# Reshaping a minibinder for an AHH domain protein

The target is an AHH domain-containing protein from Gammaproteobacteria, or possibly one domain of it. Its binding site is largely helical, with a hydrophobic patch bordered by charged residues and loops.

Target sequence: MEKDWAHLQHERKKITSQVMLQQDLETCRAENKLKDEDELFEEAHHPTCVLARNLTAVGEPKPSSIHDPHHIIPGKGRFQQVRLVVTRLALHAHGIGINDPLNGAWLPRYKNDKGHWAGSEAPAHREIHRYNYESWIVNTFSSPMLPEQAMISRLQRVKHKLLHGGYPQKIIEKKDTSWSGQS

Starting 71-residue minibinder: MSAAEARRLIERLERMTEHVIRALDRGEDSPEIDDPNLSPDEKFRRSQALLSEMLRYLRRQLAIVRAAAAQ

The predicted pose of the binder on its target:
């Protein structure tokens, strides 16, 4: 009796929490459509708690304490700000935004954290905070006119490549301005 | 791309273009150029170069999107 009641209360709490997470995600998507040019120009991806919450809302909880939520399309960036601003404008025109779970992947934080079962081939988050990663992203999303489904498909492909080791080796290597970002 | 999506993109490109023009006119430093080893004059010159490149790119993208939406 006491175990059955505790189980029922746990299931009710779980359902209520999931409804709240989904409502928060829908609010986030509505807000993304309304972001103004000042917000988009200076858009930062830190802190990452909004992306983490949204990943959880779609059934992708944090795999372990050594994982960071990674923005596939970054905010303003460091090295490709000119192209990234248009990439983010195109993303937001679909209402996706950089904190949408379609734009998120869980990566291990540091090189020593690599090899975790939740993406054993994934690079460390700190390994791809660099020029060549931004080159890959601006090349992958080079067209401002991508239809929504093409944008989503490309986000899913990049996510799969990151998690399963299909990414170009160049993205973890030092800056190469001659590389176009092609896979 | 739907007509509504294209219109939203055009509006965002137009507003961002205006934002960048204002930043150039005011002589604002780009926060992306925050290297403490650069002199203020070098930061200003690099910020103006970055914003000028961004303006040219935005205008090119706006022209592409407007042309596609007119078809």
């Amino acid at each position: 009796m006491e175990k059955d009641w505790a189980h029922l209360q746990h299931e009710r709490k779980k359902i209520t929490s999931q409804v709240m997470l989904q409502q928060d995600l829908e609010t986030c998507r509505a807000e993304n459509k309304l972001k103004d040019e000042d917000e988009l120009f200076e858009e930062a991806h830190h802190p990452t708690c909004v992306l983490a919450r949204n990943l959880t809302a779609v059934g992708e909880p944090k795999p372990s304490s050594i994982h960071d939520p990674h923005h596939i399309i970054p905010g303003k960036g460091r090295f490709q700000q000119v192209r990234l601003v248009v990439t983010r404008l195109a993303l937001h025109a679909h209402g996706i935004g950089i904190n949408d779970p379609l734009n998120g992947a869980w990566l291990p934080r540091y090189k020593n954290d690599k090899g975790h079962w939740a993406g054993s081939e994934a690079p460390a988050h700190r390994e791809i905070h660099r020029y060549n990663y931004e080159s890959w992203i601006v090349n992958t999303f080079s067209s401002p006119m991508l239809p929504e489904q093409a944008m989503i498909s490309r986000l899913q492909r990049v996510k799969h490549k990151l998690l399963h080791g299909g990414y170009p080796q160049k993205i973890i290597e030092k800056k190469d301005t001659s590389w176009s970002g092609q896979s | 791309m739907s007509a509504a999506e294209a219109r939203r993109l055009i509006e965002r490109l137009e507003r961002m273009t205006e934002h960048v023009i204002r930043a150039l006119d005011r002589g604002e430093d780009s926060p992306e150029i925050d290297d403490p080893n650069l002199s203020p004059d070098e930061k200003f010159r690099r910020s103006q170069a970055l914003l000028s490149e961004m303006l040219r790119y935005l205008r090119r993208q706006l022209a592409i999107v407007r042309a596609a939406a007119a078809q």

The binder's two helices lie against target F41, V82, V85, V86 and L89, with acidic E37 and D38 and the target's P144–M145 loop nearby. Every structure and binding effect here comes from computation, not measurement. Each variant is built on and compared with the best design so far, called the reference.

## 1. M16G

Problem: Binder M16, in helix 1, rests against target E37, L40, F41, V85 and L89. What happens when glycine removes its side chain?

Solution: Predicted binding is much weaker, and no reliable pose emerges. Lost packing or a more flexible helix may be responsible in this sequence.

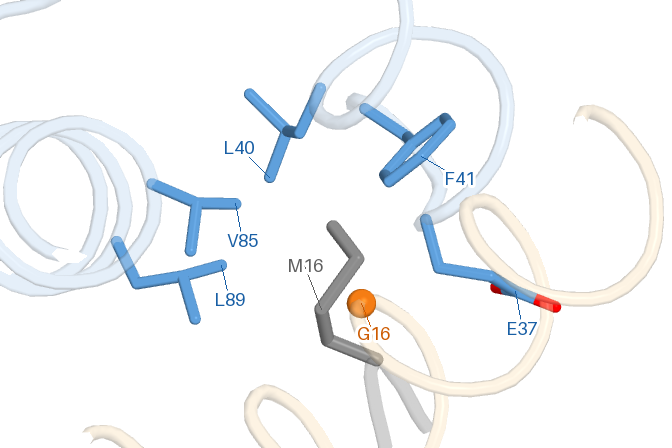
M16G overlaid on the reference pose, with the old residue gray, the new one orange, and target E37, L40, F41, V85 and L89 blue. Dashes in these pictures mark polar contacts in a single prediction; some don't hold up in repeat predictions, and the text doesn't count them.

## 2. M16Q

Problem: Can glutamine, similar in length but polar, take over binder M16's place against target F41, V85 and L89?

Solution: The change is computed to be strongly unfavorable, leaving the binder's placement uncertain. An amide probably suits these oily neighbors poorly.

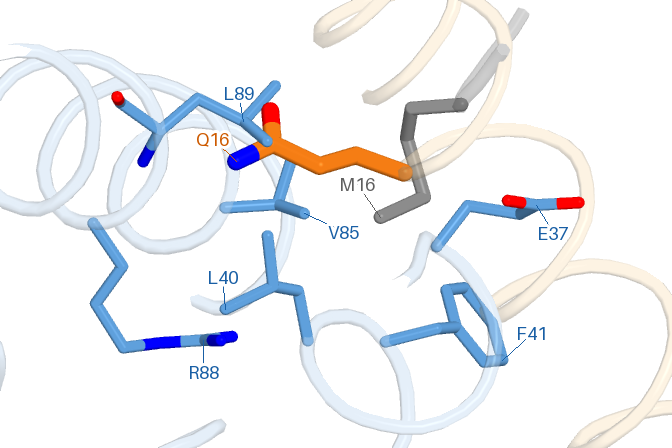
M16Q overlaid on the reference pose, near target F41, V85 and L89.

## 3. I10L

Problem: Binder I10, in helix 1, has no lasting target contact. Does its isomer leucine behave differently?

Solution: Predicted binding is stronger, and I10L enters the reference. In a shifted pose, binder L9 and L10 meet target M145, L13 meets target A93 and M16 meets target H92, although two hydrogen bonds go. Leucine branches farther from the backbone, which may help both reach and helix formation.

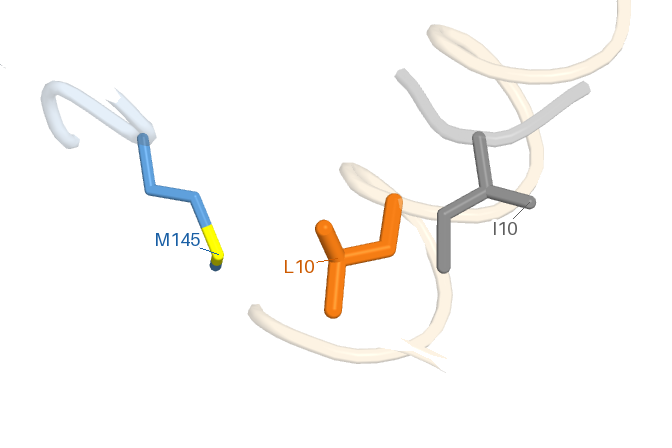
I10L beside target M145.

## 4. A6R and L10I

Problem: In binder helix 1, A6 grazes target M145 and L10 sits against it. What comes of placing arginine at 6 and restoring isoleucine at 10?

Solution: The pair is computed to be unfavorable. The pose moves, R6 only brushes target M145 and I10 loses hold of it. The previous variant suggests that the reversal contributes.

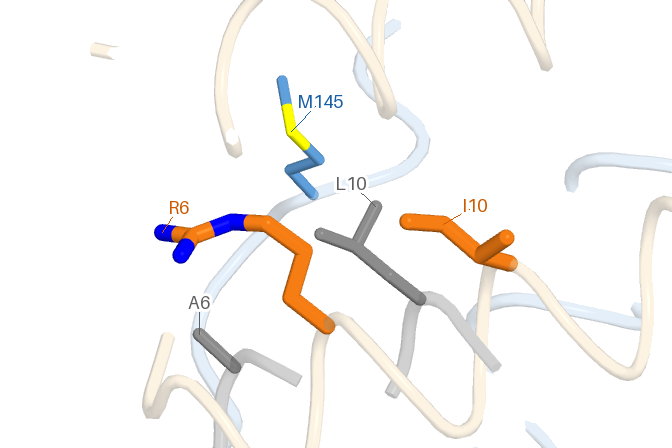
A6R and L10I with target M145.

## 5. I64E

Problem: Binder I64, in helix 2, makes no consistent target contact. Can it become a charged glutamate?

Solution: Predicted binding is far weaker, with no dependable pose. Target contacts do not explain this result.

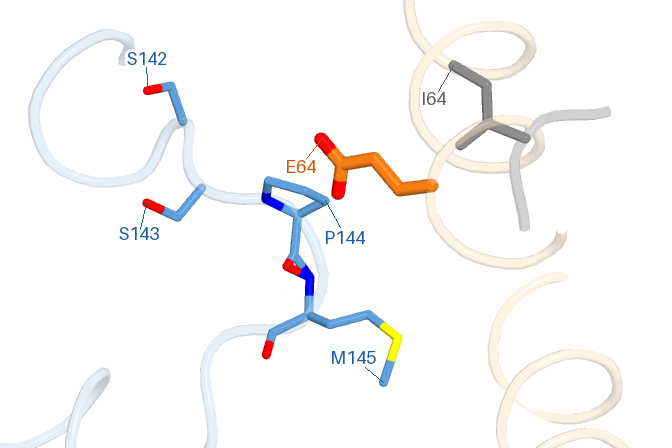
I64E overlaid on the reference pose, near target S142, S143, P144 and M145.

## 6. R15H

Problem: Binder R15, in helix 1, forms a salt bridge with target E37. How does histidine fare there?

Solution: It is computed to be highly unfavorable, and the complex cannot be modelled with confidence. Shorter and mostly neutral, histidine probably cannot replace the charge pair.

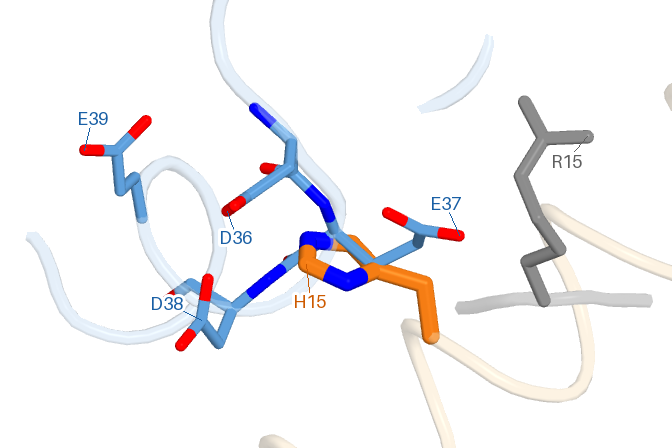
R15H overlaid on the reference pose, near target D36, E37, D38 and E39.

## 7. D29V and Q61N

Problem: Binder loop residue D29 forms a salt bridge with target K76, while Q61 in helix 2 touches target V86. What do valine and asparagine do in their places?

Solution: Predicted binding is about the same, so the reference stays. V29 gives up the bridge and N61 still reaches target V86. The bridge may be worth little, as is common where water competes for charges.

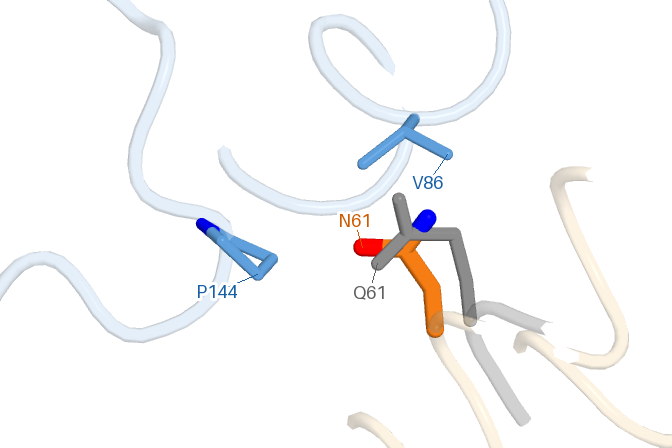
Q61N with target V86 and P144.

## 8. L50H

Problem: Binder L50, in helix 2, leans on target Q81 and V82. Can histidine fill that role?

Solution: This variant's predicted binding is much weaker. H50 finds no steady partner, and the binder shifts, taking L9 and L10 off target M145. A rigid polar ring likely fits beside target V82 less well than leucine.

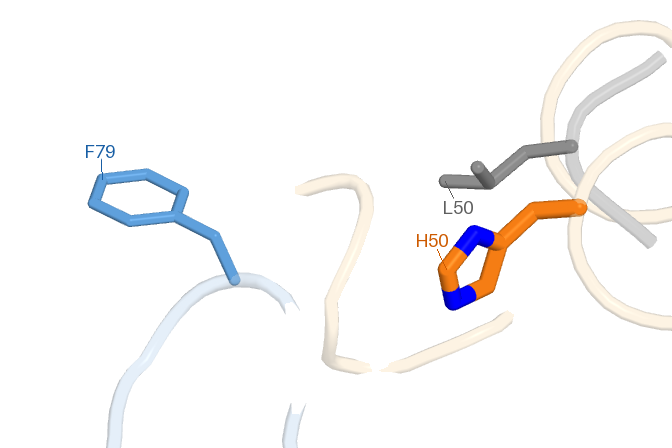
L50H near target F79, with the old binder overlaid on the new pose.

## 9. R12V and Y57F

Problem: Binder R12, in helix 1, hydrogen-bonds to the target backbone at K35, H92 and A93. Binder Y57, in helix 2, covers target V82, R83 and V86. What if they become valine and phenylalanine?

Solution: Together they are computed to be very unfavorable, yielding no trustworthy pose. Valine's side chain cannot donate hydrogen bonds, a plausible cause, but losing the tyrosine hydroxyl could also matter.

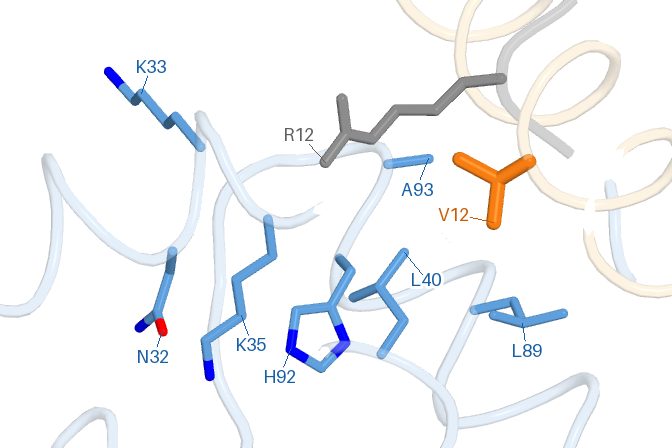
R12V with target residues including K35, H92 and A93.

## 10. L9Y and D29H

Problem: Binder L9, in helix 1, nestles against target A93, H94 and M145, and binder D29 pairs with target K76. How do tyrosine and histidine compare?

Solution: Predicted binding is weaker. Y9 contacts target L89, A90, A93 and M145, while H29 loses the bridge. The pose shifts, separating binder L10 from target M145 and bringing binder E5 near the like-charged target E148. Tyrosine's bulk may drive this, though neither change is tested alone.

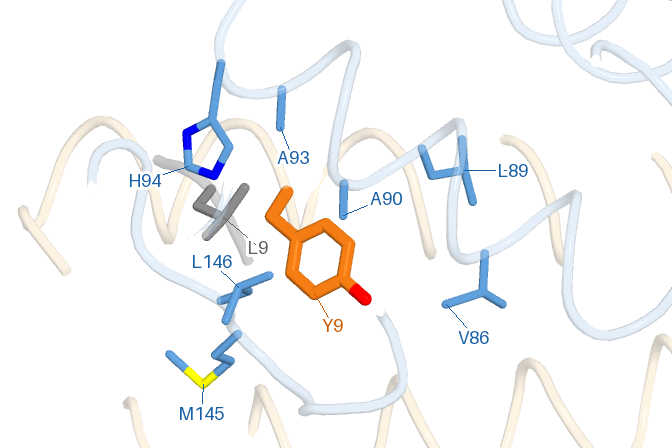
L9Y among target L89, A90, A93, H94 and M145.

## 11. M16A and N37S

Problem: Binder M16 now touches target E37, L89, H92 and A93, while binder loop residue N37 has no regular partner. What follows from shrinking them to alanine and serine?

Solution: The combination is computed to be strongly unfavorable, with no clear bound arrangement. Methionine's packing may go uncompensated in this sequence, although N37S could contribute.

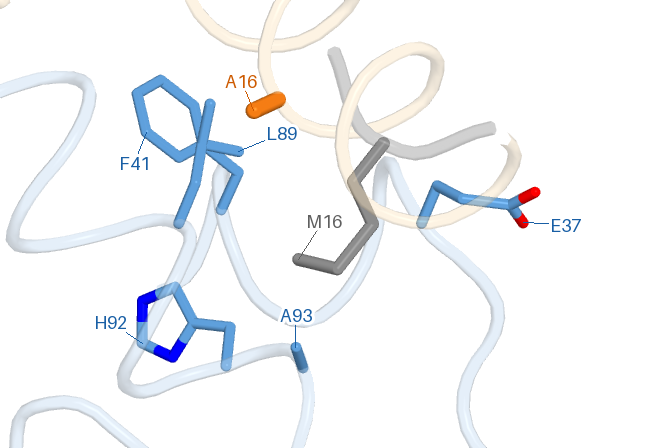
M16A overlaid on the reference pose, near target E37, L89, H92 and A93.

## 12. D29Y

Problem: What if the only change is tyrosine for binder D29, the salt-bridge partner of target K76?

Solution: Predicted binding is essentially unchanged, and the reference is kept. Y29 makes no persistent contact and the pose adjusts, again suggesting that this bridge is dispensable.

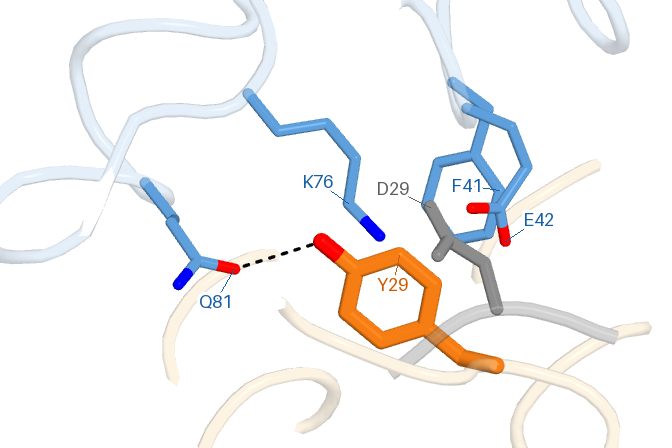
D29Y with target F41, E42, K76 and Q81.

## 13. M1R and P31L

Problem: The binder's terminal M1 touches target P147, and its loop residue P31 skims target Q81. What do arginine and leucine bring?

Solution: The computed effect is roughly neutral, and neither is retained. L31 meets target F41, but R1 has no stable partner and binder L10 leaves target M145 as the pose shifts. Gains and losses may cancel.

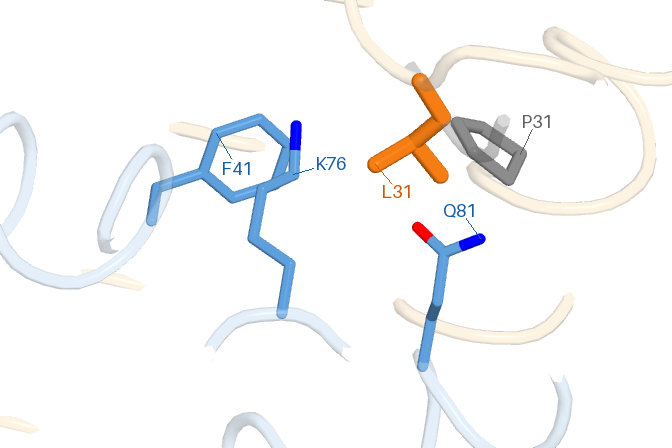
P31L with target F41, K76 and Q81.

## 14. M16G and F44E

Problem: Binder M16 lies against target E37, L89, H92 and A93, while binder F44, in helix 2, has no sustained target contact. What happens with glycine at 16 and glutamate at 44?

Solution: The pair is computed to be favorable, and both join I10L in the reference. G16 only grazes target E37 and L89, and E44 makes no steady contact, but binder V20 now rests on target V85 and L89.

Removing methionine may let helix 1 settle closer. Yet M16G alone was computed to be very unfavorable in the starting design, so its effect apparently depends on I10L, F44E or both.

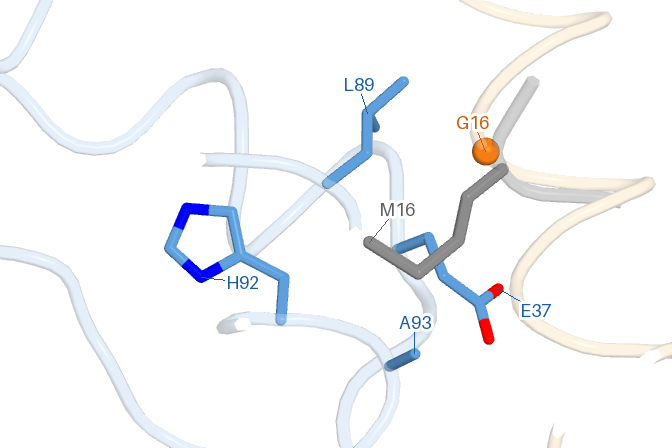
M16G with target E37, L89, H92 and A93.

## 15. Q61F and I64E

Problem: In binder helix 2, Q61 now just brushes target V86, and I64 still lacks a regular partner. How do phenylalanine and glutamate fare?

Solution: Predicted binding holds about level, so the reference stands. F61 lies against target V86 and P144, binder V20 loses target V85, and E64 has no steady contact. Either F61 or the newer background may offset the earlier cost of I64E.

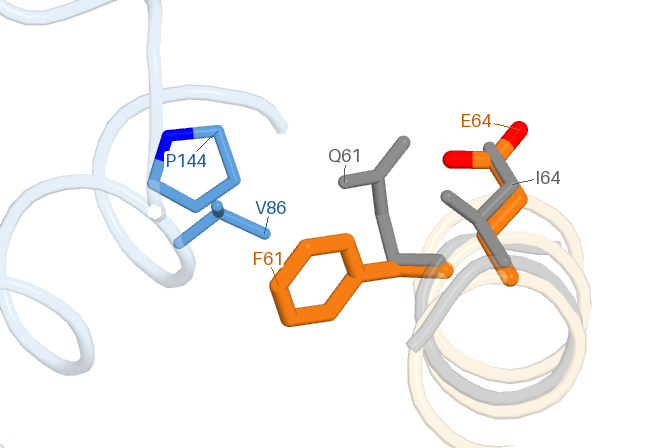
Q61F and I64E with target V86 and P144.

## 16. A23K

Problem: Binder A23, in helix 1, has no lasting target contact. Does a long, positive lysine make a difference?

Solution: The change is computed to be about neutral and is not carried forward. K23 does form a salt bridge with target E42, but shedding water and immobilizing lysine may cancel the gain.

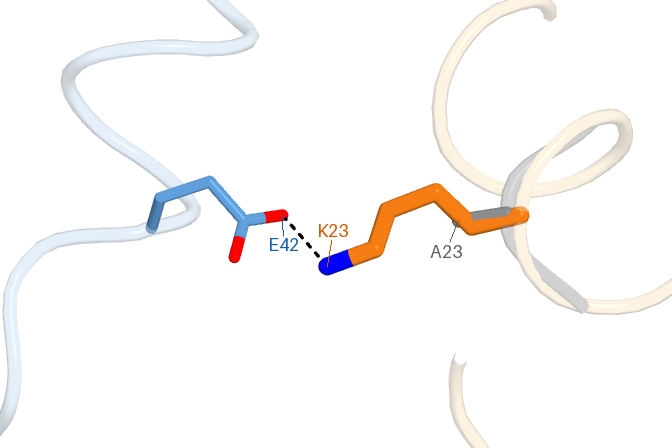
A23K beside target E42.

## 17. L13V and Q61R

Problem: Binder L13, in helix 1, presses on target A93, and binder Q61 lightly touches target V86. What results from valine at 13 and arginine at 61?

Solution: Predicted binding is far weaker. V13 scarcely reaches target A93, R61 only skims target V86 and P144, and binder M54 loses target Q81. The shorter valine, a charge beside hydrophobic residues, or both could be responsible.

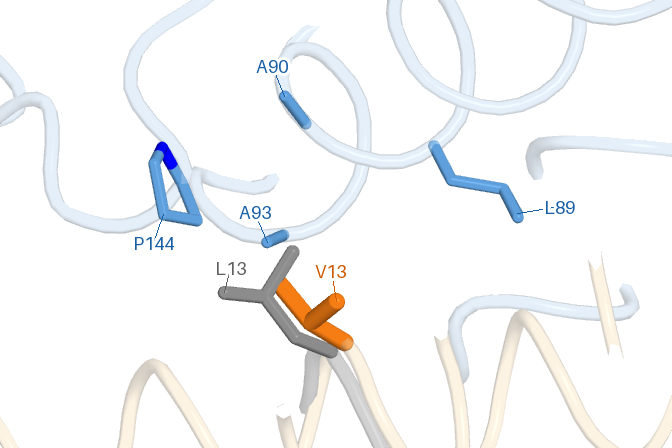
L13V with target L89, A90, A93 and P144.

## What this target wants from a binder

The best design is variant 14, carrying I10L, M16G and F44E. Its pose is modelled with confidence, and its predicted binding is much stronger than the starting design's.

Final sequence: MSAAEARRLLERLERGTEHVIRALDRGEDSPEIDDPNLSPDEKERRSQALLSEMLRYLRRQLAIVRAAAAQ

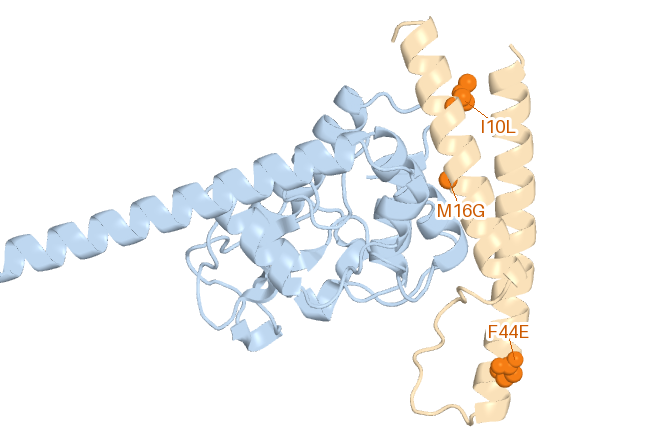
The final complex, with the target pale blue, the binder pale orange and side chains that differ from the start as orange spheres.

The predictions favor a hydrophobic face spanning both binder helices. In helix 1, leucines at 9, 10 and 13 cover target A93, H94 and M145, while V20 meets target F41, V85 and L89. In helix 2, M54, Y57 and L58 cover target V82, V85 and V86, and leucine is preferred over histidine at 50.

They also favor long, positive side chains at binder 12 and 15, where both arginines pair with target E37 and R12 hydrogen-bonds to the target backbone. Acidic binder E32 and D34 pair with target K76 and R78, though neither is varied. Salt bridges from binder 23 or 29 add little predicted binding.

The changes to avoid are histidine at binder 15 or 50 and, on the less certain evidence of paired changes, valine at 12 or 13 and tyrosine at 9. Binder positions 16 and 64 depend on context: glycine at 16 is favored only alongside L10 and E44 among these variants, so the three are best kept together.